User: The target is a Bacteroidales protein containing a polymerase nucleotidyl transferase domain, and the binder is a nanobody. Where do they meet?

Target sequence: MMKTKNEYIADVRQFKERFASKYGIRSIGIFGSVARGEHRLDSDLDVFVELEEADPFTMFDIREALESLCGCKVDLLRLRKGLRDLLLKRIEQDGIYI

Starting nanobody: EVQVVESGGGLVQPGGSLRLSCAASGFSLSSSYTFIGWYRQAPGNQHERVAIIDDDGNTYYPDSVKGRFTISRDNAKNTGYLQMNSLKSEDTAVYYCATGLNDYYTYRFQYWGQGTQVTVSS

Here is the predicted structure of the unmutated complex.
């Protein structure tokens, strides 16, 4: 069965509650087709995070933990200064902070 | 077709050194936002990340290898490297090179090699 937008939001909220302190997460949210309510069964979940410290090991760990909790592929974007304008626009247009 | 090929594995005594190479073809390491990672897997274990180098040359290591392993890249040769020093028996594993072209930093490697065996034994 395909998860709904609200079911994914609940999964990401559960992830935040359990792991935000461990991973140093300042904020987390979803964007893309799931956030717009336009996703299909094979859609990836697009997640954005802001971290207290940049660390690609932590980003890989977050993605893997999110995939385990959400049961789908996760594309993970780190919010940072210097983020490319195209990526910023996607977050501004349809991002949902959790 | 993209290929990633590891080489340089072998048998070495504790305290010894090895240098692994990761040759990429069909994919340019000179492209922006490319990462190279080295992973290892011992029998019965999951993959462990042991080194990452980003496109700016910053390097990252877990505590288990920090100070002993050094990742580097030579973009002109389309090749990554892992210098492994002060090797211990617990470093015995198949080592995999992984890389990816990703403008969004999705933190998922797209291309993986077949692995090279490293054995640290007396």
């Amino acid at each position: 069965m395909m998860k709904t937008k609200n079911e994914y939001i609940a999964d990401v909220r559960q992830f935040k509650e359990r792991f935000a302190s461990k991973y140093g997460i300042r904020s987390i949210g979803i964007f893309g087709s799931v956030a717009r309510g336009e996703h299909r069964l094979d859609s990836d979940l697009d997640v954005f995070v802001e971290l207290e410290e940049a660390d690609p090991f932590t980003m890989f760990d977050i993605r893997e933990a999110l995939e385990s909790l959400c049961g789908c592929k996760v594309d993970l974007l780190r919010l940072r200064k210097g983020l490319r304008d195209l990526l910023l626009k996607r977050i501004e247009q349809d991002g949902i902070y959790i | 077709e993209v290929q990633v090929v590891e080489s340089g594995g072998g048998l070495v005594q504790p305290g010894g050194s090895l240098r692994l190479s990761c040759a990429a073809s069909g994919f340019s390491l000179s492209s922006s936002y490319t990462f190279i990672g080295w992973y290892r897997q011992a029998p019965g274990n999951q993959h462990e990340r042991v080194a990452i180098i980003d496109d700016d040359g910053n390097t990252y290591y877990p505590d288990s290898v920090k100070g002993r392993f050094t990742i580097s890249r030579d973009n002109a040769k389309n090749t990554g490297y892992l210098q492994m020093n002060s090797l211990k028996s617990e470093d015995t594993a198949v080592y995999y090179c992984a890389t990816g072209l990703n403008d969004y930093y999705t933190y998922r490697f797209q291309y993986w090699g077949q692995g090279t065996q490293v054995t640290v034994s007396s």

Reply: The target offers a hydrophobic patch of Pro56, Phe57, Met59 and Phe60 on a helix that also carries charged Asp61, Arg63, Glu64 and Glu67, beside a strand running from Val74 to Arg78. The nanobody meets it with its CDR2 and CDR3 loops and part of its framework. Numbering is sequential along each chain, with no antibody scheme. No binder here has been made or tested; all structures and outcomes are predictions.

User: Each step changes the incumbent, the best binder so far. Tell me whether Tyr104 to Phe with Arg108 to Ile leaves binding better or worse.

Reply: Far worse, by prediction. Binder Arg108 forms a salt bridge with target Glu67 and a hydrogen bond to the backbone of target Val74, while binder Tyr104 only grazes the surface. The variant cannot be placed reliably. Isoleucine can form neither bond, making it the likelier culprit.

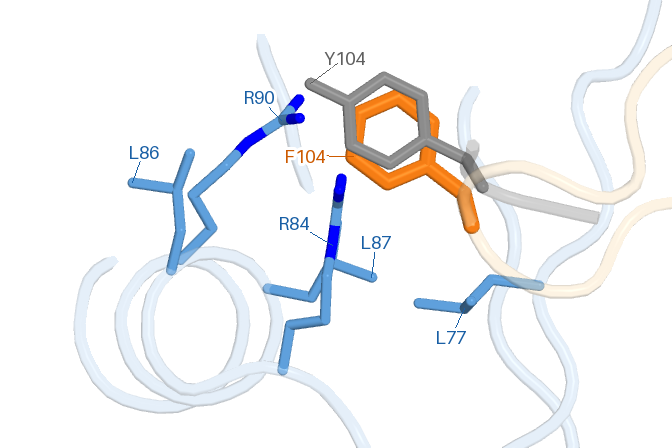
Tyr104 to Phe, old side chain gray and new orange, with target Leu77, Leu87 and Arg90 in blue. Only one of the repeated predictions is pictured each time, with dashes for its possible hydrogen bonds; the text follows the consensus of the predictions, so the two can differ.

User: Do Thr106 to Leu, Arg108 to Asp and Phe109 to Ile tend to improve or spoil binding?

Reply: They spoil predicted binding badly, leaving no dependable pose. In the incumbent, Thr106 rests against target Asp75 and Phe109 against target Phe60. Aspartate at 108 would face the target's negative Glu67, so repulsion may contribute.

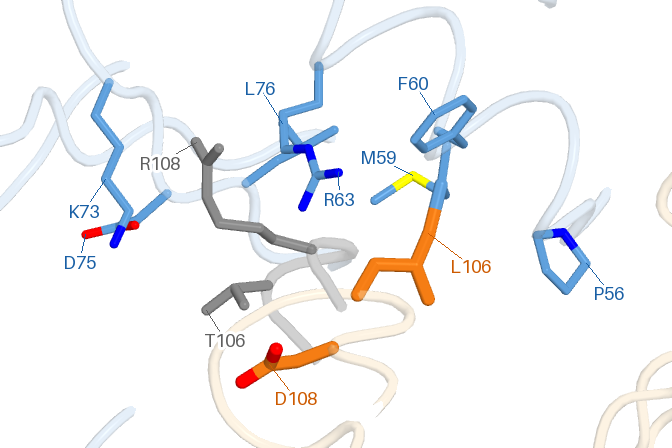
Arg108 to Asp and Thr106 to Leu, with target Arg63, Lys73 and Asp75.

User: With Leu101 to Gly, Phe109 to His and Gln110 to Ile, would the binder hold on more firmly?

Reply: No, it is expected to hold less firmly, and its placement is uncertain. Of these binder residues, only Phe109 has a steady partner, target Phe60. The more polar histidine may suit that ring poorly, and glycine may loosen the loop.

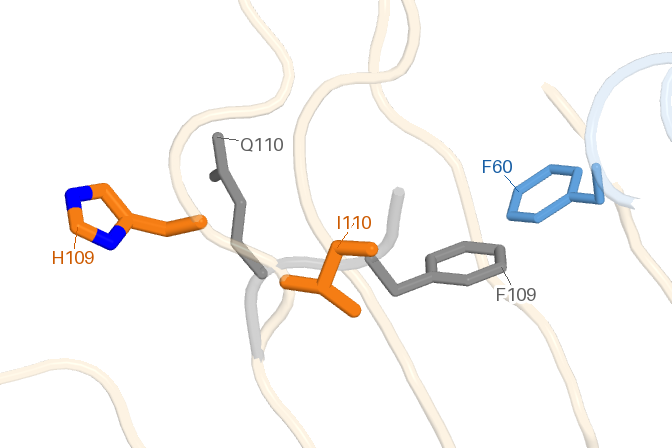
Gln110 to Ile and Phe109 to His, overlaid on the earlier pose beside target Phe60.

User: After Tyr33 to Trp and Thr106 to Ile, does binding go down?

Reply: No, predicted binding stays about level. Binder position 33 goes from no steady contact to brushing target Arg80. Position 106 trades packing against target Asp75 for light touches around it. Neither larger side chain finds much to grip.

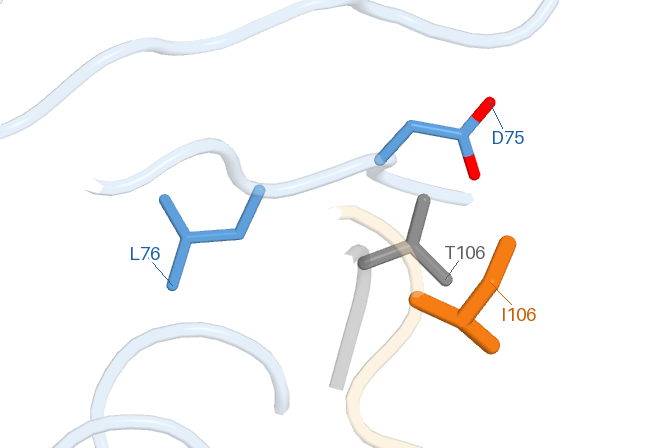
Thr106 to Ile, with target Asp75 and Leu76.

User: Is binding better or worse with Tyr107 to Leu alone?

Reply: Worse, in the prediction. Binder Tyr107 lies against target Met59, Phe60 and Leu76, and its backbone hydrogen-bonds to target Arg63. With leucine, no convincing arrangement emerges. This suggests that hydrophobicity alone is insufficient here, and that tyrosine's size or shape matters.

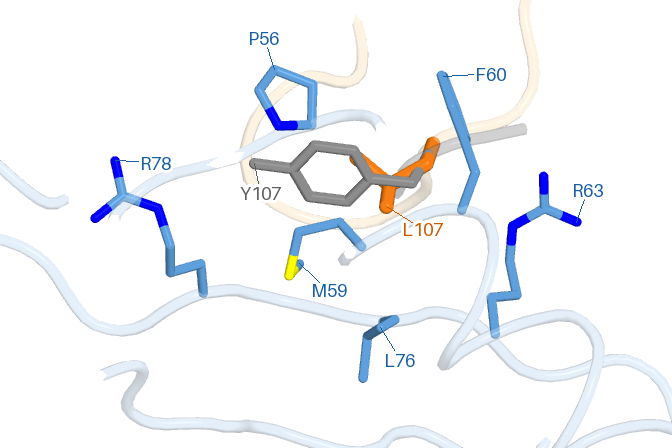
Tyr107 to Leu, with target Met59, Phe60, Arg63 and Leu76.

User: Does Tyr61 to Phe improve or spoil binding?

Reply: It is predicted to do neither. Both rings only skim target Phe57, so the hydroxyl seems dispensable. A hydrogen bond appears between binder Tyr105 and target Arg90, without evident benefit.

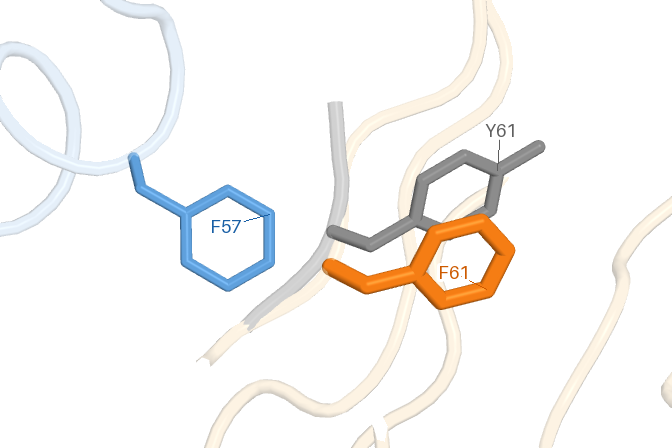
Tyr61 to Phe, with target Phe57.

User: Would Ser32 to Arg with Phe109 to Pro give a firmer hold?

Reply: No, the modelled hold is far weaker, with no trustworthy pose. Binder Ser32 has no steady contact to lose. Proline removes the ring that meets target Phe60 and restricts the loop's backbone, and either effect could hurt.

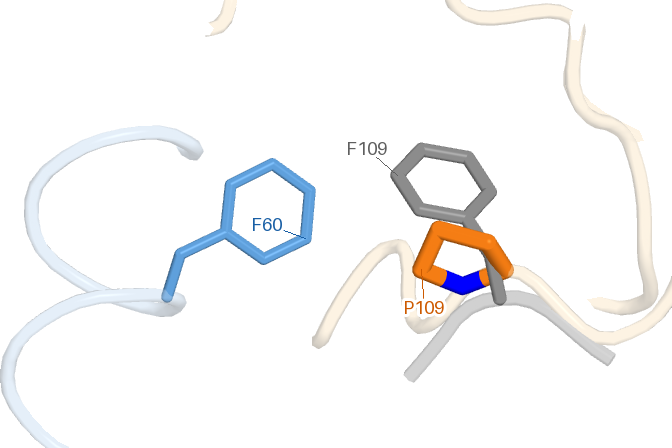
Phe109 to Pro, with target Phe60.

User: After Ser32 to Pro and Tyr60 to Asp, does binding drop?

Reply: No, predicted binding rises, and this becomes the incumbent. Binder position 32 still makes no steady contact. Binder Tyr60 covers target Pro56 and Phe57, whereas aspartate keeps only Phe57 and sits near the like-charged target Asp61, which hardly explains a gain.

Rearrangement elsewhere might. Binder Phe35 now meets target Pro56 and Phe57, and binder Tyr39 hydrogen-bonds to target Glu64, although binder Arg49 and Ile52 lose some packing.

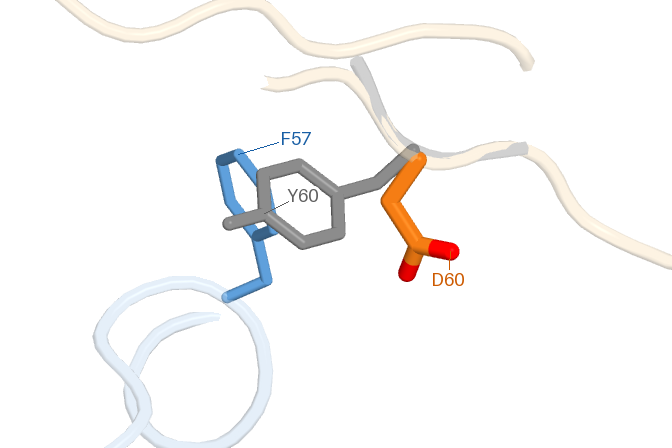
Tyr60 to Asp beside target Phe57, with the old binder overlaid on the new pose.

User: Tell me whether Thr106 to Glu with Arg108 to Tyr binds better or worse than this incumbent.

Reply: Far worse, as computed, and the complex is unresolved. The incumbent's Arg108 pairs with both Glu67 and Asp75 of the target, and its Thr106 lightly touches that same aspartate. Removing a positive charge while adding a negative one probably suits this acidic spot badly.

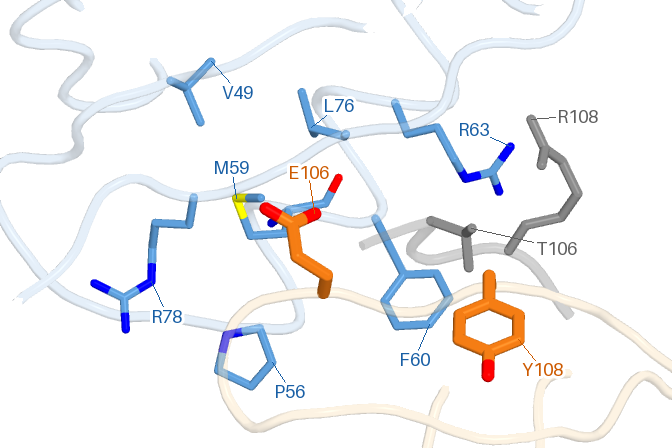
Arg108 to Tyr and Thr106 to Glu, overlaid on the earlier pose with target Phe60, Arg63 and Leu76.

User: Do Asp60 to Glu, Tyr104 to Arg and Arg108 to Ser help or harm binding?

Reply: They harm predicted binding severely, and no reliable pose remains. Binder position 60 keeps its negative charge, while 104 becomes positive where tyrosine grazes target Arg78. Serine cannot replace the salt bridges of binder Arg108, a plausible cause that this step does not isolate.

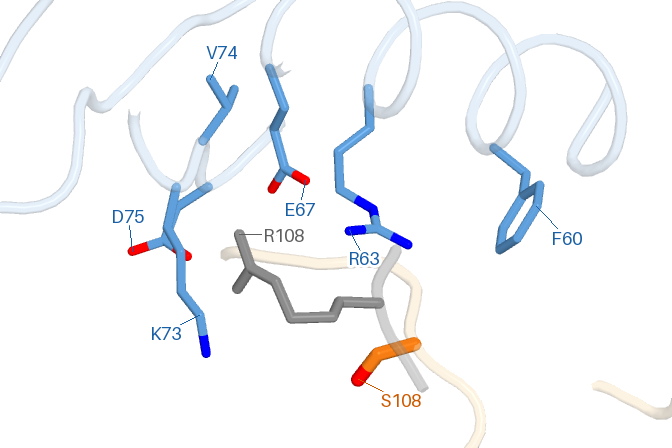
Arg108 to Ser, with target Arg63, Glu67, Val74 and Asp75.

User: With Tyr104 to Met, Tyr105 to Trp and Tyr107 to Leu, would the grip be tighter?

Reply: No, the predicted grip is looser. Binder Met104 gains packing against target Arg80, and Trp105 spreads from target Leu77 to Arg80, Leu83 and Leu87. However, position 105 loses its backbone hydrogen bond with target Leu76, and 107 loses target Pro56 and Phe60. Gains at the rim apparently fail to repay losses at the centre.

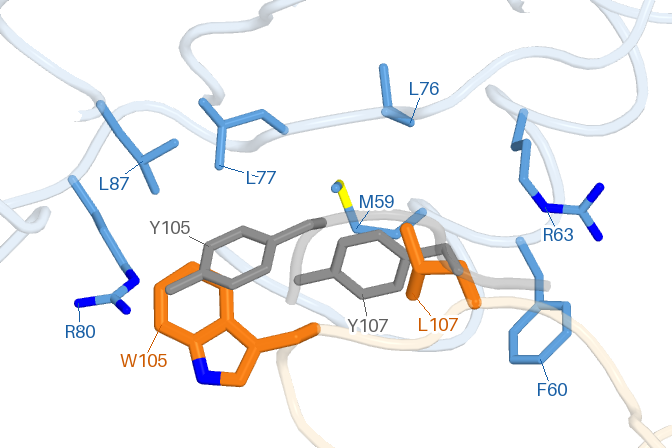
Tyr105 to Trp and Tyr107 to Leu, with target Phe60, Leu76, Leu77 and Leu87.

User: Does binding go down after Thr106 to Ile by itself?

Reply: Yes, computed binding goes down. Threonine's light touches on target Arg63, Val74, Asp75 and Leu76 shrink to Leu76 alone, and binder Phe35 and Tyr39 lose some packing. The same change looks neutral alongside Tyr33 to Trp in the starting design, so its effect seems to depend on context.

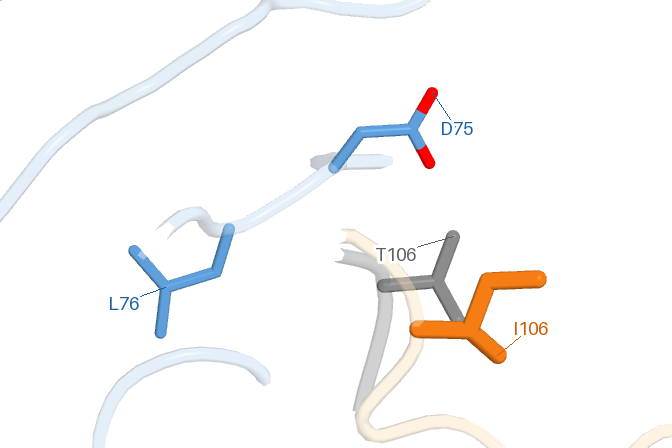
Thr106 to Ile, with target Asp75 and Leu76.

User: Is the binder better or worse with Phe35 to Glu, Thr59 to Gln and Tyr105 to Leu?

Reply: Far worse, by prediction, with no settled placement. In the incumbent, Phe35 touches target Pro56, Phe57 and Phe60, Thr59 skims target Phe57, and Tyr105 lies along target Leu76 and Leu77. Burying glutamate against the hydrophobic patch is probably costly, though the other changes may share the blame.

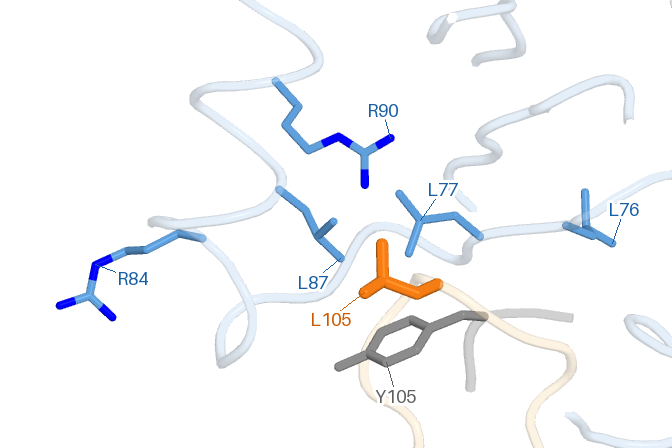
Tyr105 to Leu, with target Leu76, Leu77, Leu87 and Arg90.

User: Do Asp60 to Thr, Gly100 to Asn and Phe109 to Trp tend to improve or spoil binding?

Reply: They improve predicted binding greatly, and all three enter the incumbent. Binder Thr60 still packs against target Phe57, adds hydrogen bonds to its backbone and to target Asp55, and removes the like charge near target Asp61. Binder Trp109 offers target Phe60 a larger ring, while Asn100 has no steady partner.

The pose also shifts: binder Tyr33 reaches target Leu83, and binder Phe35 leaves target Pro56 and Phe57. Threonine's bonds are an attractive explanation, but the credit belongs to the combination.

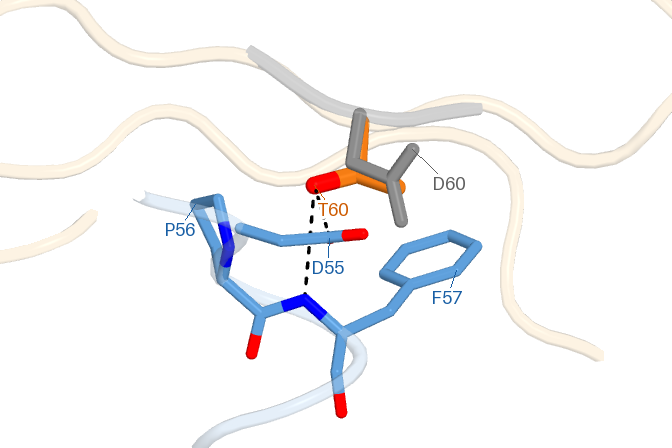
Asp60 to Thr beside target Asp55, Pro56 and Phe57, with the old binder overlaid on the new pose.

User: Would Asp56 to Ala, Tyr105 to Phe and Thr106 to Ala make it hold more firmly?

Reply: No, less firmly, as modelled. Binder Asp56 forms salt bridges with target Arg78 and Arg80, and alanine loses both. Previously uninvolved, binder position 105 now meets target Phe31, Asp75, Leu76 and Leu87, and the backbone of 106 bonds to target Arg63. The lost bridges, plus a hydrogen bond lost from binder Thr60, may outweigh those additions.

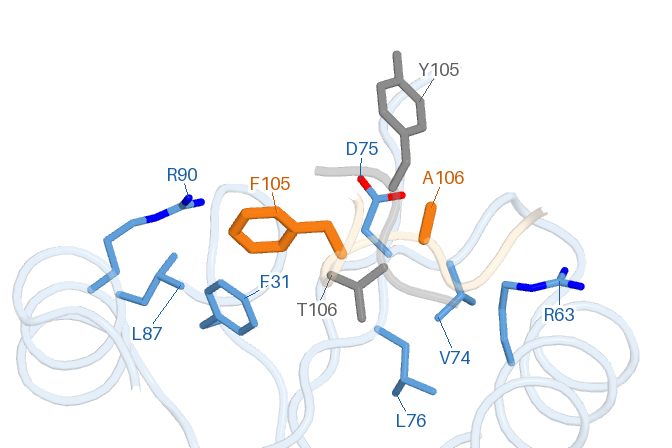
Tyr105 to Phe and Thr106 to Ala near target Phe31, Arg63, Asp75 and Leu76, with the old binder overlaid on the new pose.

User: After Phe35 to Leu, does binding fall?

Reply: No, it is predicted to rise, making this the incumbent. Both side chains rest against target Phe60, so the contacts do not explain the gain. The smaller leucine may simply fit more comfortably.

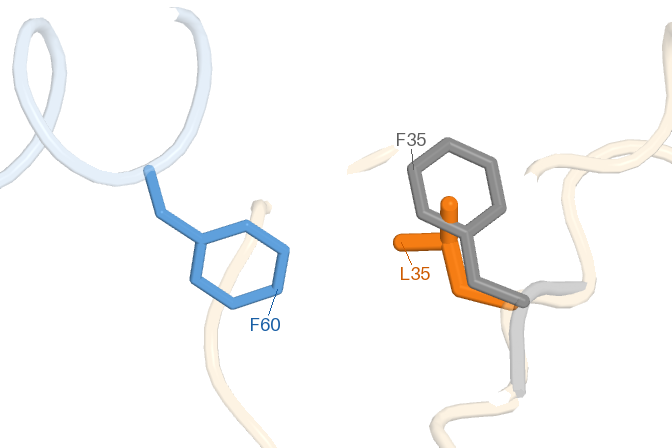
Phe35 to Leu, with target Phe60.

User: Tell me whether Thr60 to Tyr with Trp109 to Pro leaves binding better or worse.

Reply: Far worse, in the prediction. Binder Tyr60 covers target Pro56 and Phe57 but lacks threonine's hydrogen bonds. Binder Pro109 still meets target Phe60, though without an aromatic face. Binder Tyr33 also loses contacts with target Arg80, Arg84 and Leu87, and a salt bridge from binder Arg49 to target Glu64 apparently cannot compensate.

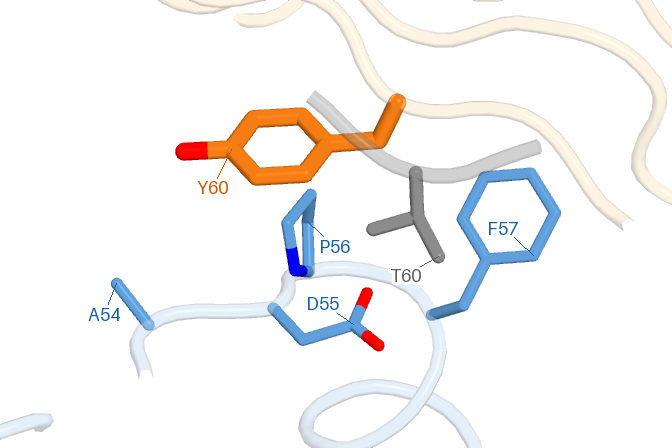
Thr60 to Tyr, with target Asp55, Pro56 and Phe57.

User: Do Thr60 to Ile and Tyr107 to Phe improve or spoil it?

Reply: They sharply spoil predicted binding, leaving the pose in doubt. Each removes a hydroxyl. Isoleucine cannot supply threonine's side-chain hydrogen bonding near target Asp55, whereas phenylalanine keeps a ring for target Met59, Phe60 and Leu76. That points tentatively to binder position 60.

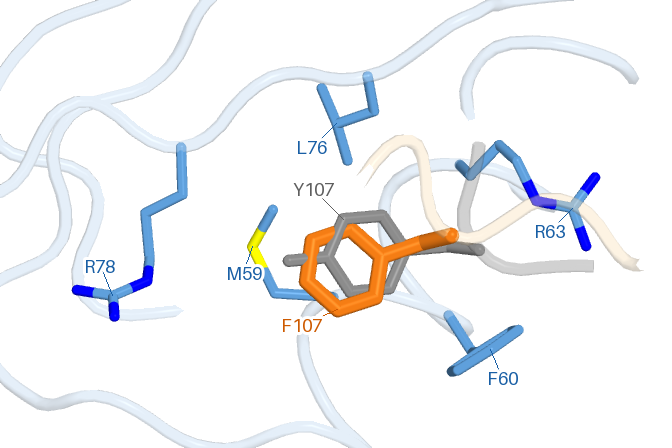
Tyr107 to Phe, with target Met59, Phe60, Leu76 and Arg78.

User: Would Ser31 to Arg give a firmer hold?

Reply: No, the expected hold is about as firm as before. Neither side chain contacts the target steadily, and the incumbent stays.

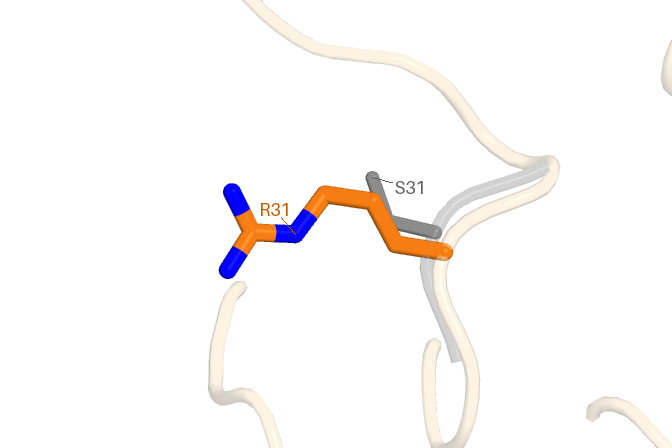
Ser31 to Arg, with no target residue close enough to draw.

User: Which design comes out best overall?

Reply: The one carrying Ser32 to Pro, Phe35 to Leu, Tyr60 to Thr, Gly100 to Asn and Phe109 to Trp. It is predicted to bind far better than the start, with a confidently modelled interface.

Final sequence: EVQVVESGGGLVQPGGSLRLSCAASGFSLSSPYTLIGWYRQAPGNQHERVAIIDDDGNTTYPDSVKGRFTISRDNAKNTGYLQMNSLKSEDTAVYYCATNLNDYYTYRWQYWGQGTQVTVSS

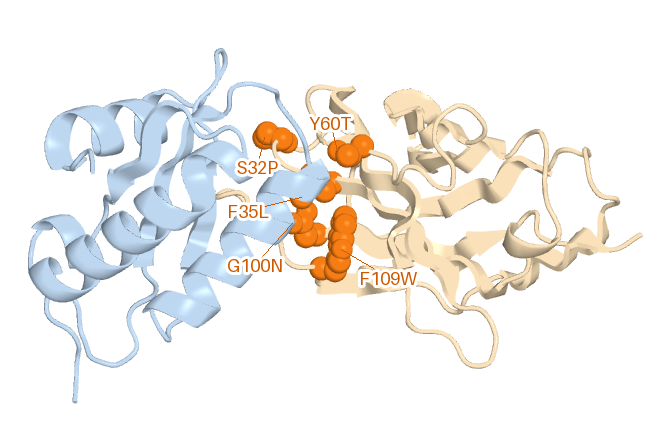
The final complex, target pale blue and binder pale orange, with side chains that differ from the start as orange spheres.

User: What does this target want from a binder?

Reply: The predictions favor hydrophobic cover around target Phe60, supplied by binder Leu35, Ile52, Tyr107 and Trp109. Single changes support leucine over phenylalanine at 35, tyrosine over leucine at 107, and threonine over isoleucine at neighbouring 106.

Around that core, they favor matched polar partners, though this evidence comes from combined changes. Small, polar binder Thr60 bonds to target Asp55 and the Phe57 backbone. Binder Arg108 pairs with target Glu67 and Asp75, and the binder's aspartates at 54 to 56 answer target Arg78 and Arg80. Binder Tyr33 and Tyr104 cover the rim near target Leu87.

The predictions argue against replacing binder Arg108, neutralizing Asp56, putting an acid at 35, or shrinking the aromatic side chain at 109. Every variant with such a change fares worse, although none carries it alone.